# Reshaping an antibody interface with YabP

The starting design is an antibody Fv that sits against the β-strands and N-terminal segment of the sporulation protein YabP from Brockia lithotrophica, almost entirely through its heavy chain. All structures and binding changes described here come from computation, not from laboratory measurement.

Target sequence: MVANAGHELALKGRKYLAVSGVVKVDRFDDEEFLVETGEGYLLIRGEGLTLRHLDVEVGDIAIEGRIDEMLYLEEGPGRERRGLFGKLFG

Starting design: VH: QVQLVQSGAEVKKPGASVKVSCKVSGYPIILLIVHWVRQAPGKGLEWMGGFNVFFETTIYAQKFQGRVTMTEDTSTDTAYMELSSLRSEDTAVYYCATRSIFQFYGNGLDPWGQGTLVTVSS VL: QSVVTQPPSVSAAPGQKVTISCSGSSSDFESYSFSWYQQLPGTAPKLLIYDNNKRASGIPDRFSGSKSGTSATLGITGLQTGDEADYYCGTSDDSLIVEVFGGGTKLTVL

Here is the predicted structure of the unmutated complex.
């Protein structure tokens, strides 16, 4: 099979998310996925999230569940914004 | 590695239908666009249609519209092509072939199934 | 109607080089990428070249591809008798679901 050319997303109905260009999945649970990609860290939030497919050698993942938010982080997981705003909500 | 294994050869009479299967191993079919391509004896490749499994979008070649149905079962990673109202000119080798939904600016079908000979004779 | 055209046959001696052309019928093909397939007798087609000039995995570098405008070219150097096959060009529309194949070119190695 031809290798994927880069980092891309396909989202169907806010319920099925496929992601290419994946280096690794840093952490995940039923509300959140943190995914390292060739274009940076991608934070995915929602409800009832499950990992339907993972192949780090091909660099693909598929996530099923209600997708609420997708955010690219400027820096890795150890530098999430944790200032006053973060403390107030979390 | 990704492999496509098709169902075995079939002999049909005119007016019957045939359903060819294509099992994908080593990759989830929901991340593929599945194509069906046939080749009559001594002839070239003829695209019959394609199906983006992720978005459930199907396009059939105009020649086959109304006679062909392409379906899939993501739980078994198997694609199907059904051709109805068979005629003798439908005698051909039928191939499934795939590409990733993530090849937005590349093209090329890889891998291909081994082919399924369908013979239509009275 | 979108059509790509190939010569029906080409031939060359072992060790030589050959090119096979593929011409798109309209200006739409200026934006499309071309692929090339080899079909040895009795076998399924095999992808040689994708995205105009990229070799598929395991394809030796004596196979090459290029595109100019609406036309694509497959080049084969160091011809071997085992290269005798039918060769098809292909392209996809913007949906990536519709495929267009050329009529095929029979390569004879004399």
């Amino acid at each position: 099979m031809v290798a994927n050319a880069g980092h891309e997303l396909a989202l169907k109905g806010r319920k099925y998310l496929a992601v290419s260009g994946v280096v690794k999945v840093d952490r995940f649970d039923d509300e959140e996925f943190l995914v390292e990609t060739g274009e940076g860290y991608l934070l995915i939030r929602g409800e009832g999230l499950t990992l339907r497919h993972l192949d780090v050698e091909v660099g693909d993942i598929a996530i099923e569940g209600r997708i609420d938010e997708m955010l690219y982080l400027e820096e890795g997981p150890g530098r999430e914004r944790r200032g006053l705003f973060g403390k107030l909500f979390g | 590695q990704v492999q496509l294994v098709q169902s075995g050869a079939e002999v049909k009479k005119p007016g019957a239908s045939v359903k060819v299967s294509c099992k994908v191993s080593g990759y989830p079919i929901i991340l593929l666009i599945v194509h069906w391509v046939r080749q009559a004896p001594g002839k070239g490749l003829e695209w019959m249609g394609g199906f983006n499994v992720f978005f459930e979008t199907t396009i059939y070649a105009q020649k086959f519209q109304g006679r062909v149905t392409m379906t899939e079962d993501t739980s078994t990673d198997t694609a199907y092509m059904e051709l109805s109202s068979l005629r003798s000119e439908d005698t051909a080798v039928y191939y499934c072939a795939t590409r990733s939904i993530f090849q937005f600016y590349g093209n090329g079908l890889d891998p291909w199934g081994q082919g399924t000979l369908v013979t239509v004779s009275s | 109607q979108s059509v790509v055209t190939q010569p029906p046959s080409v031939s060359a001696a072992p060790g030589q080089k050959v090119t096979i052309s593929c011409s798109g019928s309209s200006s739409d093909f200026e934006s499309y990428s071309f692929s090339w397939y080899q079909q040895l007798p009795g076998t399924a087609p095999k992808l040689l070249i994708y995205d105009n000039n990229k070799r598929a995995s395991g394809i030796p570098d004596r196979f090459s591809g290029s595109k100019s405008g609406t036309s694509a070219t497959l080049g084969i150097t160091g011809l071997q008798t085992g290269d005798e096959a039918d060769y098809y060009c292909g392209t996809s529309d913007d949906s990536l679901i519709v495929e267009v194949f050329g009529g095929g070119t029979k390569l004879t190695v004399l």

Numbering is sequential along each chain. In CDR-H1, heavy-chain Tyr27 hydrogen-bonds to target Asp60. In CDR-H2, heavy-chain Phe54 lies against target Ala10, Lys12 and Tyr16, while heavy-chain Glu56 forms a salt bridge with that lysine. CDR-H3 covers the area around target Glu8, and light-chain Tyr50 touches target Val2.

## Across the heavy-chain loops

Heavy-chain L31A, F54G, F55D and T57K together give much lower predicted affinity. In the incumbent (the best design so far), Leu31 rests on target His53, and Phe54 supplements its packing with a backbone hydrogen bond to target Lys12. The mutant cannot be placed reliably. Lost hydrophobic surface is a plausible cause, but no single substitution can be blamed.

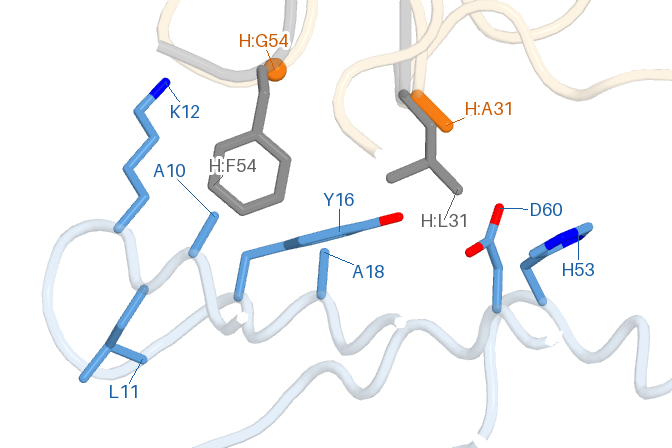
Heavy-chain F54G and L31A laid onto the incumbent's pose near target Lys12, Tyr16 and His53, with old side chains gray, new ones orange and target residues blue. In every panel, a dashed line is a polar contact in that particular model; the description keeps to bonds found in a majority of the models.

Combining heavy-chain Y27A, L32K, F54D and D110I is predicted to be strongly deleterious. The new pose is uncertain, but the substitutions remove the groups that hydrogen-bond to target Asp60 and the Met1 backbone. They also put a charge where the Phe54 ring packs, and charges are generally costly to bury.

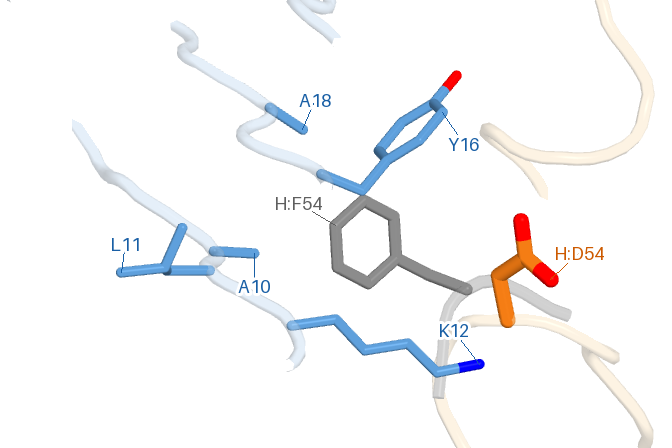
Heavy-chain F54D laid onto the incumbent's pose near target Ala10, Lys12 and Tyr16.

With heavy-chain L31Y, I101Y, F102Y and F104Y, predicted affinity is lower. The original side chains are nonpolar, and those at 31, 102 and 104 pack against YabP. Tyrosines may crowd these sites or bury unpaired hydroxyls, though there is no dependable pose to check.

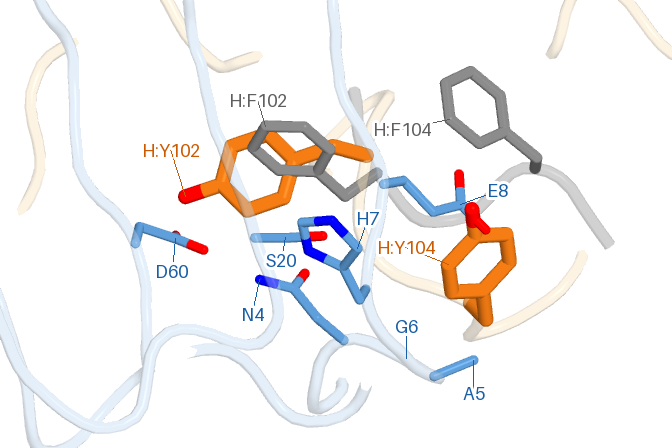
Heavy-chain F104Y and F102Y laid onto the incumbent's pose near target Glu8, Ser20 and Asp60.

Heavy-chain Y27W alone is predicted to be deleterious. Tyr27 leans on target Met1 as well as bonding to Asp60. Tryptophan leaves the placement unresolved, perhaps because its larger ring cannot reproduce the geometry of that bond.

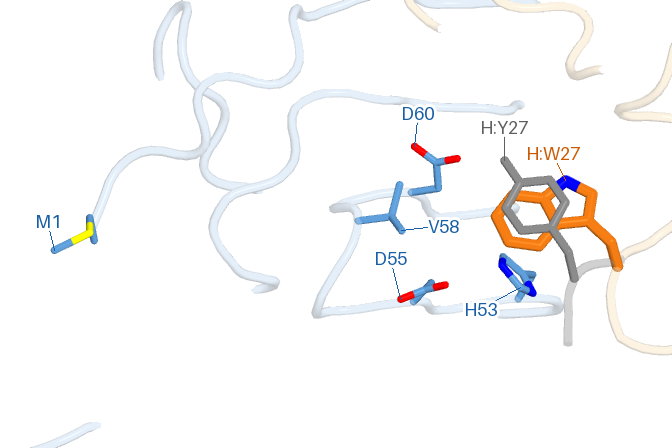
Heavy-chain Y27W with target Met1, His53 and Asp60.

## CDR-H3 and the surface around target Glu8

Under heavy-chain F102S, predicted affinity falls sharply. Phe102 spreads over target Glu8, Ala18, Val19 and Ser20 on the strands, and also reaches Asn4 and Asp60. Serine is too small to cover this patch, and the mutant finds no clear pose, suggesting that the ring is an anchor.

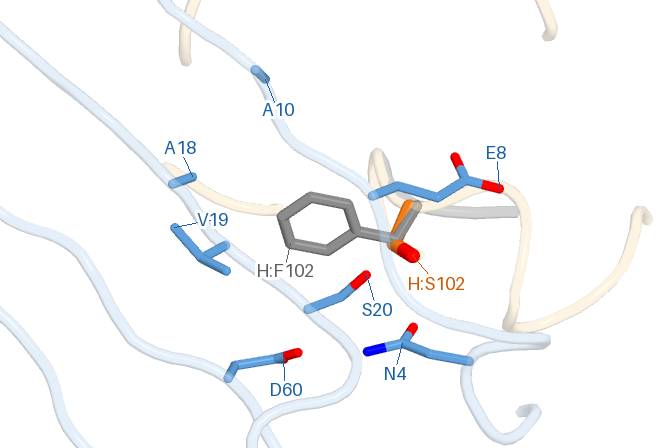
Heavy-chain F102S laid onto the incumbent's pose near target Glu8, Ala18, Val19 and Ser20.

Heavy-chain Y105F is predicted to be neutral. Tyr105 only grazes target Glu8, and phenylalanine makes no lasting contact, so the hydroxyl appears to contribute little here.

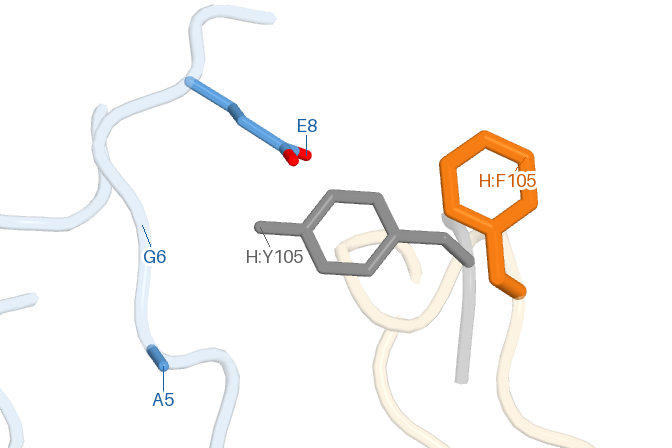
Heavy-chain Y105F with target Ala5, Gly6 and Glu8.

The mutant carrying heavy-chain I101S, F102L, F104Y and Y105F has lower predicted affinity. Leucine keeps position 102 hydrophobic but lacks the flat face that covers the strands. That could explain the loss, although the accompanying substitutions and an uncertain pose leave the question open.

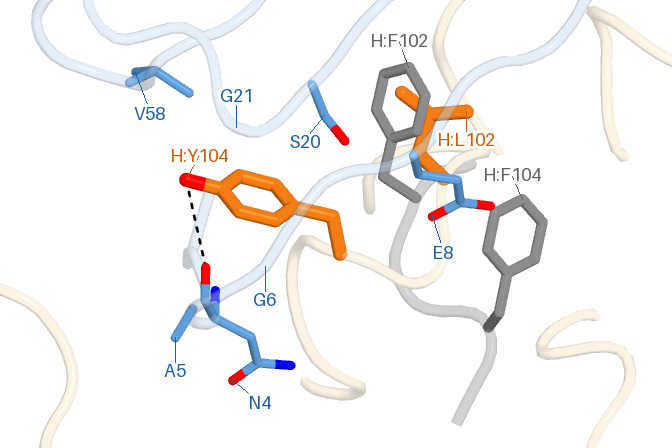
Heavy-chain F102L and F104Y with target Asn4, Glu8 and Ser20.

Heavy-chain F104W leaves predicted affinity about the same. Tryptophan rests against target Glu8 just as phenylalanine does, and the larger ring finds no new partner. The starting design remains the incumbent.

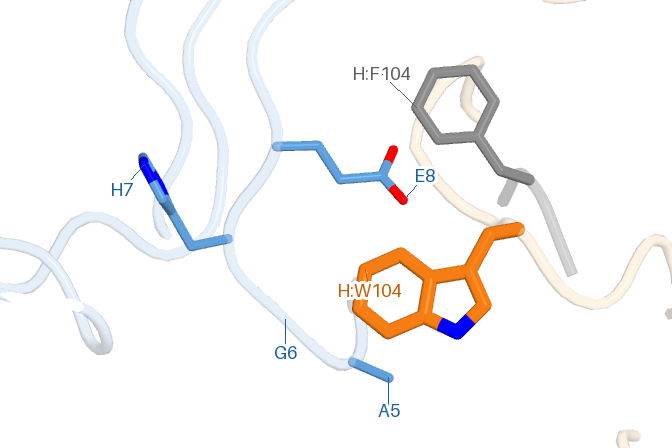
Heavy-chain F104W with target Gly6, His7 and Glu8.

With heavy-chain F104S, predicted affinity is much higher. In place of a ring lying on target Glu8, serine tucks against target Ala5 and Gly6, hydrogen-bonds to the Gly6 backbone, and bonds to Glu8 through both side chain and backbone.

Neighboring contacts change too. Heavy-chain Gln103 gains a backbone hydrogen bond to target Glu8, and heavy-chain Tyr105 reaches target Met1 and Val58, while the loop gives up contacts with target Val2 and Asn4. A small polar residue apparently lets CDR-H3 settle where a ring cannot. This mutant becomes the incumbent.

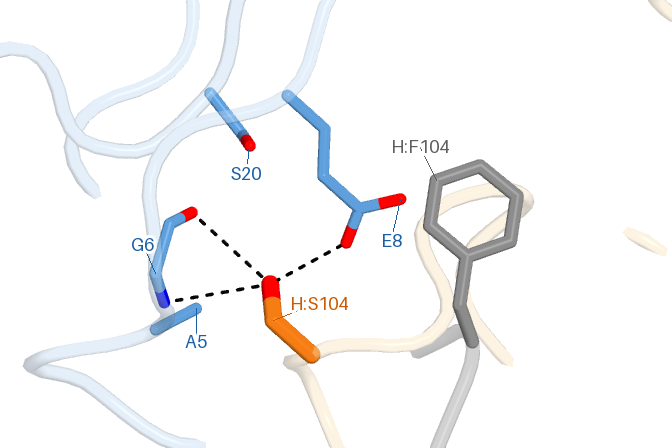
Heavy-chain F104S near target Ala5, Gly6, Glu8 and Ser20, with the previous binder laid onto the new pose.

Adding heavy-chain Y27F, F55Y, F102E and Y105F is predicted to be strongly deleterious. In the incumbent, Tyr27 and Tyr105 both hydrogen-bond to target Asp60, and Phe55 touches target Ala10. The mutant, which has no trustworthy pose, loses both bonding hydroxyls and replaces the Phe102 ring with a carboxylate that target Glu8 may repel. These effects cannot be separated.

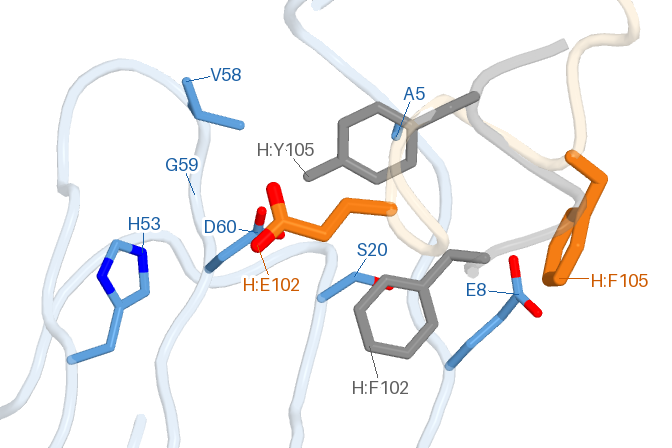
Heavy-chain F102E and Y105F laid onto the incumbent's pose near target Glu8, Ser20, Val58 and Asp60.

## CDR-H1, from target Tyr16 to His53

Heavy-chain I30M is predicted to be beneficial. Isoleucine packs against target Tyr16, whereas the more flexible methionine holds no consistent contact in this mutant. Elsewhere, heavy-chain Tyr105 picks up target Ser20. The contacts do not clearly explain the gain, but Met30 is carried forward.

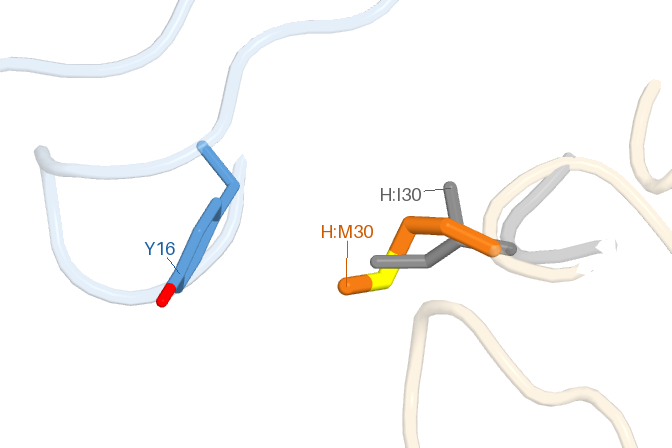
Heavy-chain I30M with target Tyr16.

Heavy-chain P28Y raises predicted affinity. Proline touches only target His53, while tyrosine extends across target Arg52, His53 and Ala62 and hydrogen-bonds to the arginine. Aromatic rings pair well with the flat groups of arginine and histidine, which probably helps here. Heavy-chain Phe54 also gains contact with target Leu17, and Tyr28 joins the incumbent.

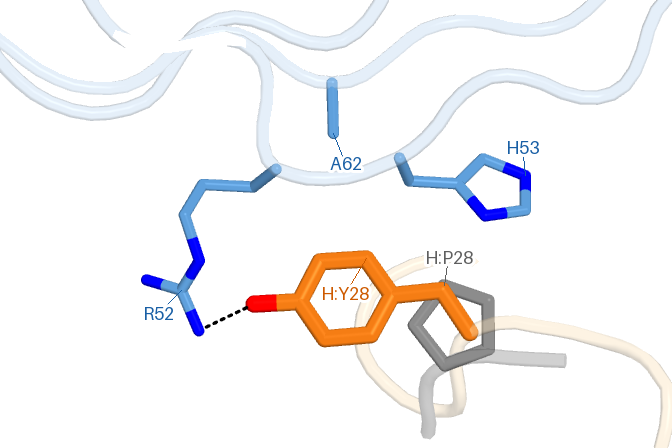
Heavy-chain P28Y with target Arg52, His53 and Ala62.

## CDR-H3 and the periphery

Predicted affinity is essentially unchanged by heavy-chain Y105I. Isoleucine keeps the packing against target Ser20 and Val58, loses Ala5, and rests on Asp60 instead of hydrogen-bonding to it. Among other shifts, heavy-chain Ser104 gains a hydrogen bond to target Ser20, so gains and losses may cancel. The incumbent keeps tyrosine.

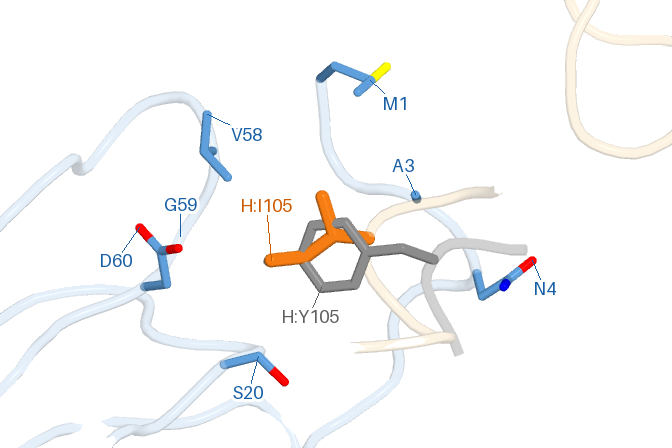
Heavy-chain Y105I with target Ser20, Val58 and Asp60.

Heavy-chain Q103K is predicted to be neutral and is not retained. Both residues hold target Glu8 through a backbone hydrogen bond, which presumably makes the side chain less important. The new positive charge forms no salt bridge.

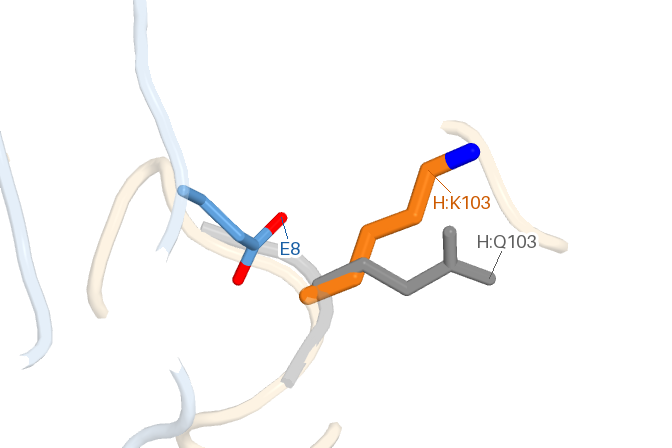
Heavy-chain Q103K with target Glu8.

Heavy-chain I29F, Q103K and Y105I with light-chain S31G give higher predicted affinity. Lys103 preserves the backbone bond to target Glu8, and Ile105 lies against target Ser20, Val58 and Asp60. Heavy-chain Ser104 again bonds to target Ser20, while heavy-chain Tyr27 leaves target Met1.

Neither heavy-chain position 29 nor light-chain position 31 has a persistent target contact before or after. Since Q103K and Y105I are each neutral alone, the benefit may come from combining them or from indirect effects on loop shape, and the contacts do not settle which. All four substitutions are kept.

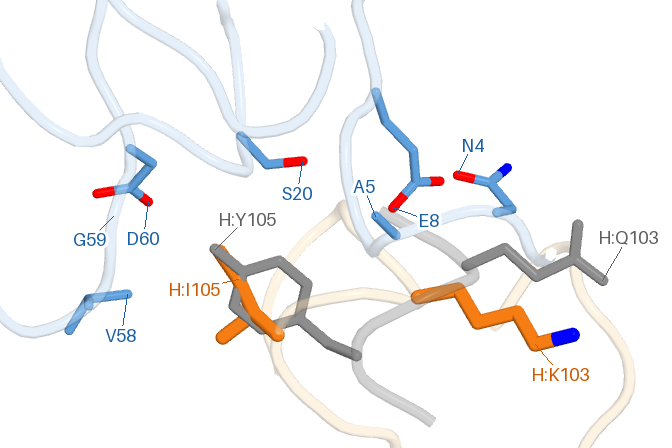
Heavy-chain Y105I and Q103K with target Glu8, Ser20, Val58 and Asp60.

## The whole interface

The best design carries heavy-chain P28Y, I29F, I30M, Q103K, F104S and Y105I, plus light-chain S31G. Its interface is confidently modelled, and its predicted affinity is much higher than that of the starting design.

Final design: VH: QVQLVQSGAEVKKPGASVKVSCKVSGYYFMLLIVHWVRQAPGKGLEWMGGFNVFFETTIYAQKFQGRVTMTEDTSTDTAYMELSSLRSEDTAVYYCATRSIFKSIGNGLDPWGQGTLVTVSS VL: QSVVTQPPSVSAAPGQKVTISCSGSSSDFEGYSFSWYQQLPGTAPKLLIYDNNKRASGIPDRFSGSKSGTSATLGITGLQTGDEADYYCGTSDDSLIVEVFGGGTKLTVL

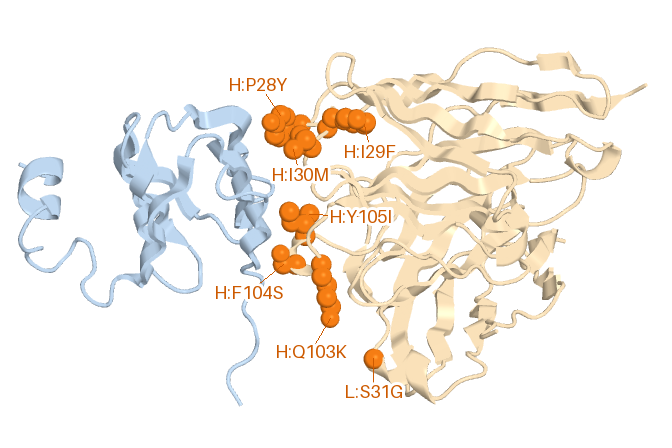
The final complex, with YabP pale blue, the antibody pale orange and side chains that differ from the start as orange spheres.

Against YabP, the predictions favor aromatic packing on the strands with hydrogen bonds alongside. Heavy-chain Phe102 covers the patch around target Ala18, heavy-chain Tyr28 spans target Arg52, His53 and Ala62, and heavy-chain Tyr27 bonds to target Asp60. At heavy-chain position 104, they favor a small polar serine, able to bond with target Glu8, over a ring.

Methionine is preferred to isoleucine at heavy-chain position 30 and touches target Tyr16 in the final model. Heavy-chain position 103 accepts glutamine or lysine, and 105 accepts tyrosine or isoleucine. Heavy-chain Leu31, Phe54 and Glu56 keep their packing or salt bridge and look worth preserving, although none is tested alone.

The predictions argue against shrinking heavy-chain Phe102 to serine, enlarging heavy-chain Tyr27 to tryptophan, or exchanging several packed hydrophobic side chains for small or charged ones at once.